A binder for this YgiT-type zinc finger from Gammaproteobacteria has a mixed surface to cover. An exposed strand edge offers backbone hydrogen bonds, a cysteine-bearing loop presents both polar and aromatic groups, and charged side chains lie among the tyrosines nearby. Polar groups give up water when they are covered, so they need well-placed partners in return.

The target sequence: MDKVCNFCGNKNFRMKKVQYIYKHNGKYLIVDNVPCEECEYCGEQYFEAQSLKKIEADFNKIYFSGKEPKKKIQIPVEEFMDIESV

The starting design, an 85-residue minibinder: GELNMEVDNLSDLPEYAERLEEVVAEAEGSGDPEVRRLLKKVKREVRMLKKIIKNKGADKDAVPSPQSIKRTMRMANRIRRRINQ

In silico complex, binder last:
Amino acid sequence: MDKVCNFCGNKNFRMKKVQYIYKHNGKYLIVDNVPCEECEYCGEQYFEAQSLKKIEADFNKIYFSGKEPKKKIQIPVEEFMDIESV
Amino acid sequence: GELNMEVDNLSDLPEYAERLEEVVAEAEGSGDPEVRRLLKKVKREVRMLKKIIKNKGADKDAVPSPQSIKRTMRMANRIRRRINQ
């Protein structure tokens, strides 16, 4: 059967590779170059279940099975009430 | 109630689909053209979700992005607001 965008019904998709930020239980994993299909008309994006399964498994290996990620970054966190007026 | 759930994993899709189905059931039979338009889109997502769930996330199943899911929840909330007028 033909692929059809859920939002607009269009059948034309472009393949892209995008950054995917996986968040689960307050923990994060950034995955670069994840393939997705993007509707050419409305821009809605879809990921293969296989890709999402790989990401979830990698997340669990890193946080619960001792796998070292390729790299780590630090993300600053602010409290809105403490931010000075401009 | 407003839909505002977290959908992080494939395992969250059954609850998400259930919540969308509740909106579909509430809005069934509405004569409001905007509700009917939005409902068509929500029903399409429900059908896709049910396929993914039945197939247990077969490798090639297309899963909506987190952004798409948030947009569909906003459509569902808009439906609820309009049918309660």
């Amino acid at each position: 059967m033909d692929k059809v965008c859920n939002f607009c019904g269009n059948k034309n998709f472009r393949m892209k590779k995008v950054q995917y930020i996986y968040k689960h239980n307050g923990k994060y994993l950034i995955v670069d170059n994840v393939p997705c299909e993007e509707c050419e008309y409305c821009g809605e994006q879809y990921f293969e279940a296989q890709s999402l399964k790989k990401i979830e498994a990698d997340f669990n290996k890193i946080y619960f099975s001792g796998k070292e990620p390729k790299k780590k970054i630090q993300i600053p966190v602010e409290e809105f009430m403490d931010i000075e007026s401009v | 109630g407003e839909l505002n759930m977290e959908v992080d994993n494939l395992s969250d899709l059954p609850e998400y689909a259930e919540r969308l189905e509740e909106v579909v059931a509430e809005a069934e039979g509405s004569g409001d053209p905007e509700v009917r338009r939005l409902l068509k889109k929500v029903k399409r997502e429900v059908r896709m979700l049910k396929k993914i769930i039945k197939n247990k996330g077969a490798d090639k199943d297309a899963v909506p992005s987190p952004q798409s899911i948030k947009r569909t929840m906003r459509m569902a909330n808009r439906i609820r607001r309009r049918i309660n007028q």

The structures and binding effects described here are a prediction model's best guesses, and none has been measured.

At the outset, binder V63 and S65 pair with the target backbone at F47 and Q45, while the binder's second and third helices rest against target N6 and F7. Each candidate makes one change to the parent sequence, meaning the best design so far.

## Candidate 1: K50N

K50N, in the binder's second helix, is expected to enhance affinity. Neither lysine nor asparagine holds a steady contact with the target here, so the contacts don't explain the gain. N50 joins the parent sequence.

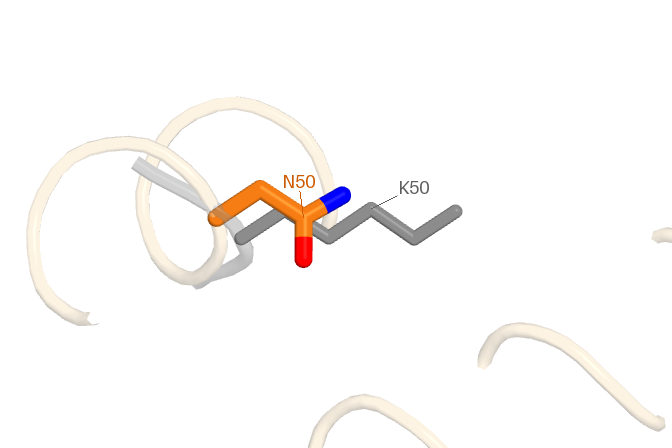
K50N with no target residue near enough to draw; close-ups show the old side chain in gray, the new in orange and target residues in blue. Dashes in these pictures mark polar contacts in a single prediction; the text counts only contacts that most of the models share.

## Candidate 2: A62S

With A62S, on the binder's strand, the modelled interface improves. Alanine only grazes target K3, Y46 and F47, whereas serine hydrogen-bonds to K3 and rests against it. Engaging that lysine probably helps. Elsewhere, binder E45 gains a hydrogen bond to target N6, and binder N9 loses one to target H24. S62 is carried forward.

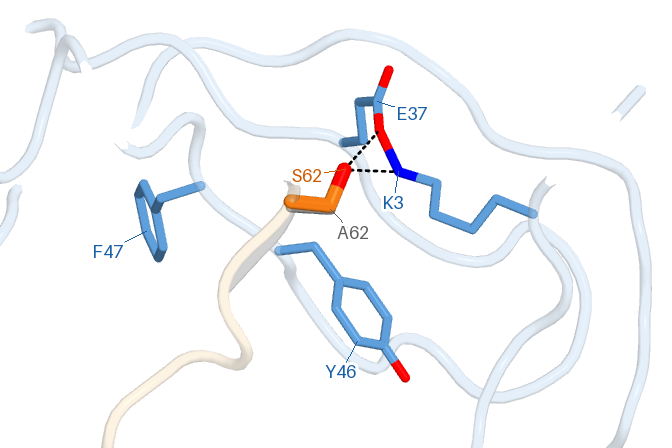
A62S beside target K3, E37, Y46 and F47.

## Candidate 3: E45M

E45M, in the second helix, underperforms badly in silico. Glutamate lies against target N6 and hydrogen-bonds to it. Methionine leans on target F7 instead, apparently a poor trade for a polar partner. Farther away, binder D8 shifts from target H24 to K23. The parent keeps E45.

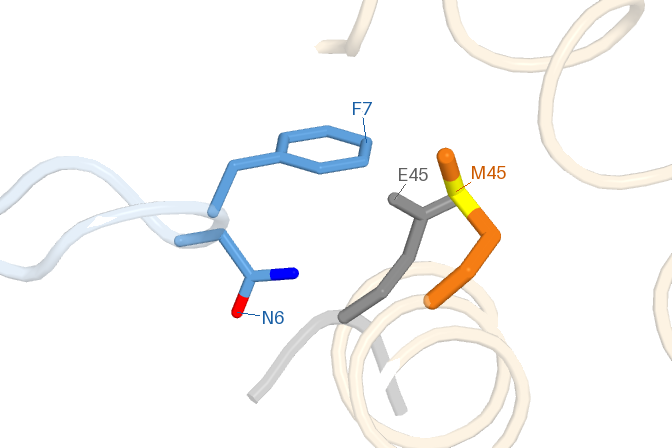
E45M with target N6 and F7.

## Candidate 4: E45D

Predicted affinity is lower with E45D. Aspartate preserves the charge and the hydrogen bond to target N6 but, being a carbon shorter, no longer packs against that residue. Binder K41 also loses its packing on target F7. Glutamate's reach seems to matter along with its polar tip, and it stays.

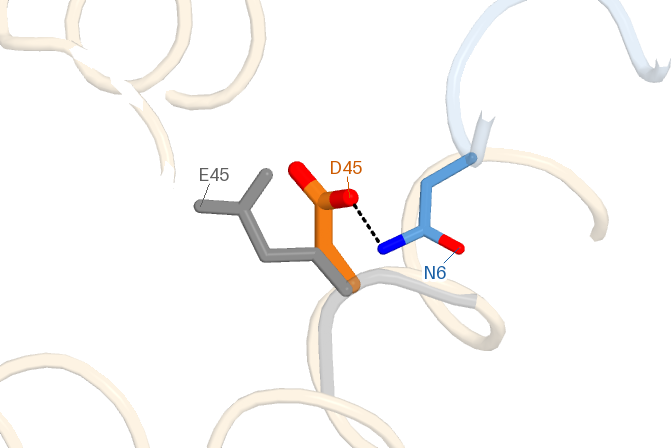
E45D next to target N6.

## Candidate 5: K41Q

K41Q, also in the second helix, leaves predicted affinity about the same. Glutamine, like lysine, rests on target F7 and donates a hydrogen bond to its backbone. This suggests that a long side chain with a donor is enough, charged or not. The parent retains K41.

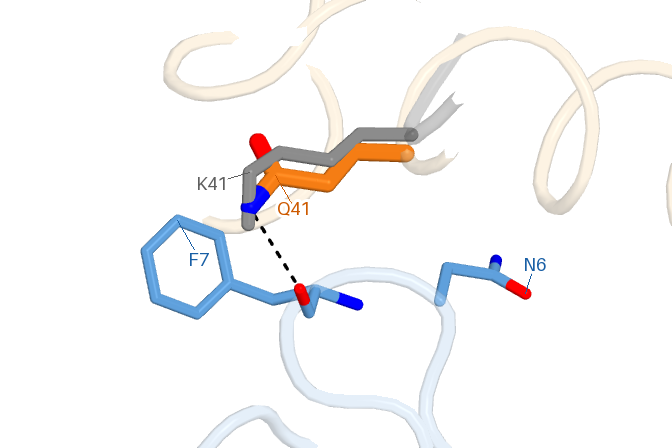
K41Q near target N6 and F7.

## Candidate 6: R44H

The modelled interface deteriorates sharply with R44H. From the second helix, arginine lies along target N6 and hydrogen-bonds to the backbone of C5, N6 and F7. Histidine keeps only the N6 contacts, probably because its compact ring lacks arginine's reach and spread of donors. R44 remains.

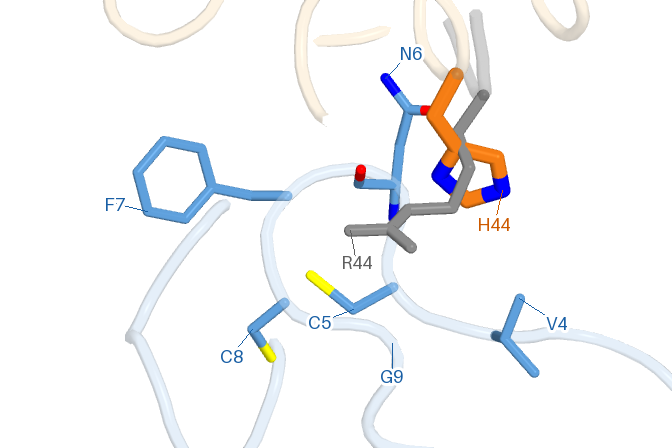
R44H against the target loop from V4 to G9.

## Candidate 7: D8N

D8N, in the loop before the binder's first helix, is computed to be unfavorable. Aspartate sits against target H24 and hydrogen-bonds to it, while asparagine moves over to target K23 and bonds to its backbone. Binder N9 picks up a bond to H24, but the histidine may be better served by a carboxylate. The change is dropped.

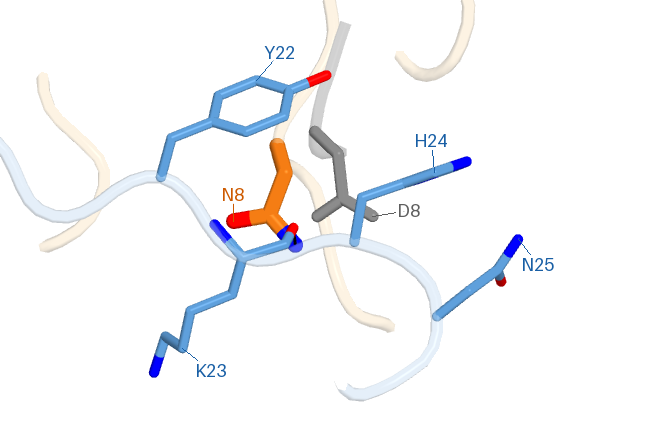
D8N alongside target Y22, K23, H24 and N25.

## Candidate 8: R44E

R44E is expected to reduce affinity greatly. Glutamate scarcely reaches target N6, and arginine's bonds to the loop backbone disappear, as does the bond from neighboring binder E45 to N6. A carboxylate has no hydrogen to donate to backbone carbonyls, which likely contributes. The parent is unchanged.

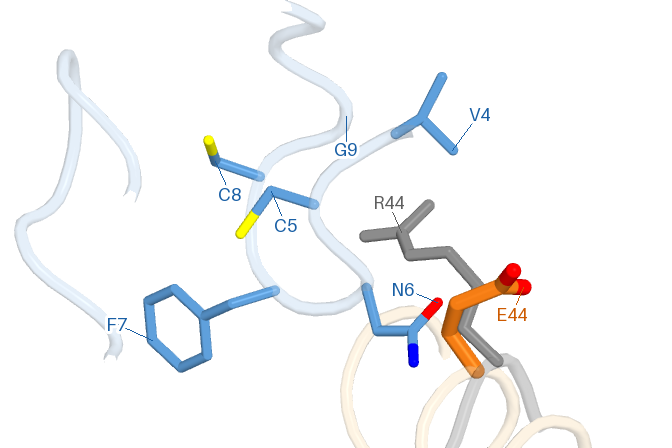
R44E facing target residues V4 to G9.

## Candidate 9: S62G

S62G underperforms the parent in silico. Without a side chain, the position lets go of target K3 and merely brushes Y46, F47 and E48. The backbone bond between binder D59 and target Q50 also goes, so glycine's flexibility may loosen this stretch. Serine is kept.

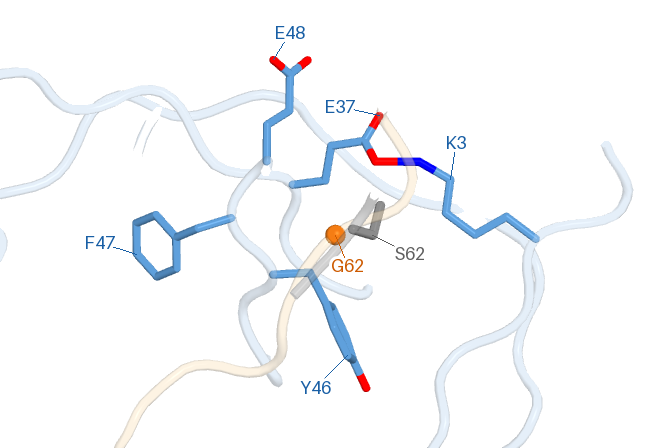
S62G with target K3, E37, Y46, F47 and E48.

## Candidate 10: E45F

For E45F, predicted affinity is lower. Like methionine, phenylalanine abandons target N6 for F7. An aromatic neighbor for F7 does not appear to make up for glutamate's hydrogen bond and packing at N6, so E45 stays.

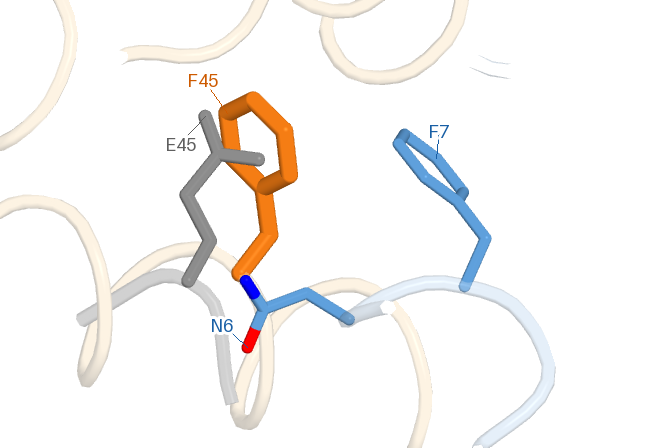
E45F beside target N6 and F7.

## Candidate 11: D8S

The modelled interface deteriorates with D8S. The new residue hydrogen-bonds to target Y20 through its own backbone and also bonds to the backbone of target K23, but the H24 contact is gone. As with asparagine, new bonds seem not to replace that pairing. The parent keeps D8.

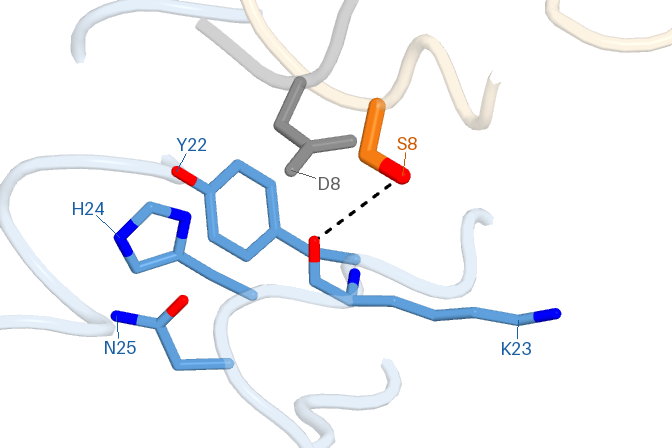
D8S near target Y22, K23, H24 and N25.

## Candidate 12: K60D

K60D, in the loop leading into the binder's strand, is computed to be strongly unfavorable. In the parent, lysine only just touches target E48, and aspartate makes no lasting contact, so the contacts hardly explain such a large drop. Repulsion is one possibility: K60 forms a salt bridge with E48 in the starting design, and the change puts a negative charge in its place. K60 is retained.

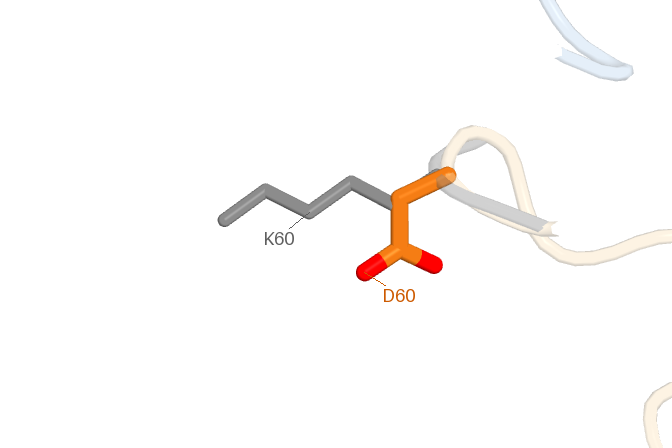
K60D, with no target residue close enough to be shown.

## Candidate 13: S62Q

S62Q is expected to reduce affinity. Glutamine skims target K3, E37, Y46, F47 and E48 without settling on any, and serine's hydrogen bond to K3 is lost. Extra length presumably brings little without a steady contact. The change is not adopted.

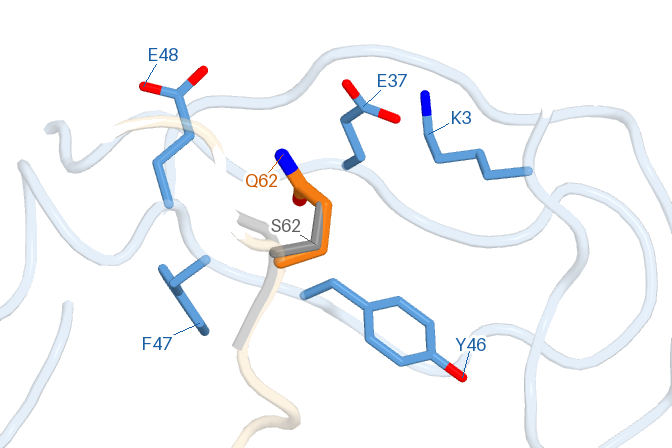
S62Q among target K3, E37, Y46, F47 and E48.

## Candidate 14: D8W

D8W underperforms in silico. Tryptophan spreads over target I21, Y22 and K23 but gives up H24. Every replacement tried here loses its contact with that histidine, which points to the aspartate pairing as more valuable than added surface. D8 stays.

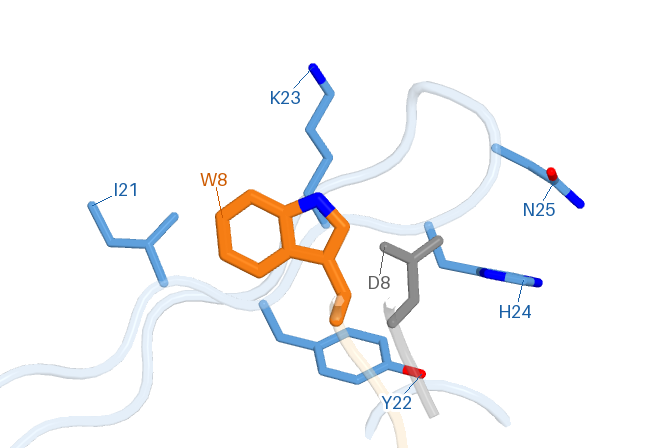
D8W against target residues I21 to N25.

## Candidate 15: R44T

Predicted affinity is far lower with R44T. Threonine still touches target N6 but makes none of arginine's backbone hydrogen bonds, and binder K41 loses its packing on target F7. Together with histidine and glutamate, this suggests a need for a long, positively charged donor. The parent holds on to R44.

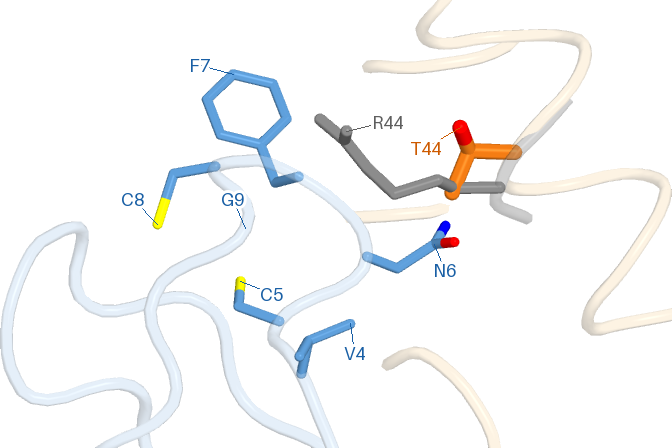
R44T by the target loop from V4 to G9.

## Candidate 16: S62W

S62W outperforms the parent in silico. Tryptophan gives up serine's hydrogen bond but packs against target K3, E37 and Y46. Its broad ring suits a tyrosine neighbor and the carbon stems of lysine and glutamate, probably providing the steady contact that alanine, glycine and glutamine lack. Elsewhere, binder N9 regains its bond to target H24, and binder L10 rests on target L52. W62 is carried forward.

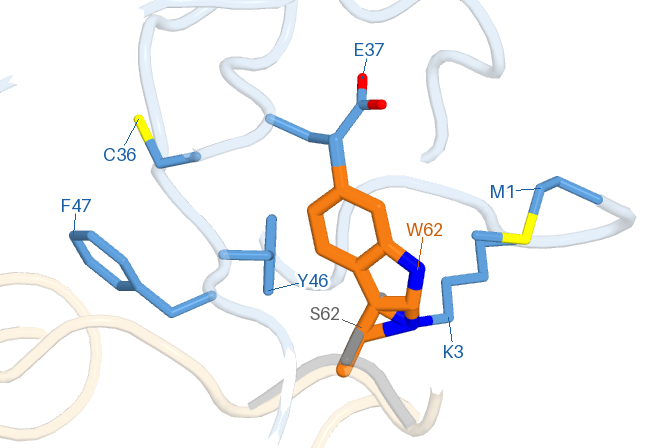
S62W with target M1, K3, C36, E37, Y46 and F47.

## What the target wants

The best design overall combines K50N and S62W. It far outperforms the starting design in silico, and its interface is predicted with confidence.

The final sequence: GELNMEVDNLSDLPEYAERLEEVVAEAEGSGDPEVRRLLKKVKREVRMLNKIIKNKGADKDWVPSPQSIKRTMRMANRIRRRINQ

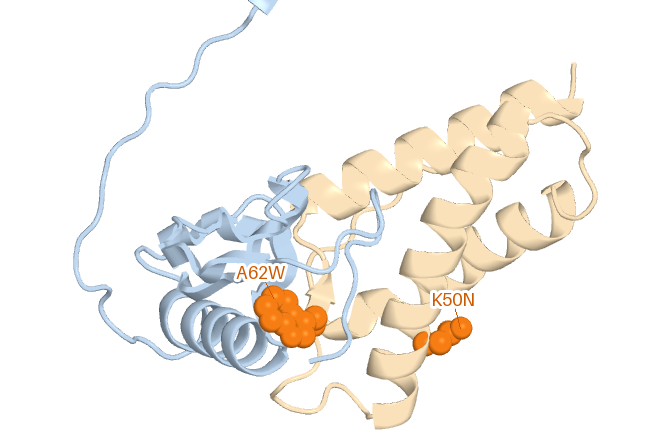
The final complex, with the target in pale blue, the binder in pale orange and side chains that differ from the start as orange spheres.

The modelled interface is built along the binder's backbone, with D59, D61, V63 and S65 pairing to the target between Q45 and Q50. Binder M48 and P64 cover target Y46, binder R71 and M75 cover target F7, and R71 forms a salt bridge with target E44. These positions are not varied, so their individual worth is untested.

Beside the binder's strand, the predictions favor a side chain at position 62 that holds on to target K3. Serine does so, and tryptophan does better, probably by also covering target E37 and Y46. They also favor asparagine over lysine at binder position 50, for no visible reason.

At the target's cysteine loop, they favor long polar side chains on the binder: arginine at 44 to donate to the backbone, glutamate at 45 to bond and pack with target N6, and either lysine or glutamine at 41 against target F7. Arginine's exact bonds vary between models, and in the final one it bonds only to the backbone of N6. At target H24, the preferred partner is the binder's aspartate at 8.

The predictions argue most strongly against replacing binder R44, or placing methionine at 45 or aspartate at 60. They also disfavor aspartate or phenylalanine at 45, glycine or glutamine at 62, and replacements at 8 that leave target H24 behind.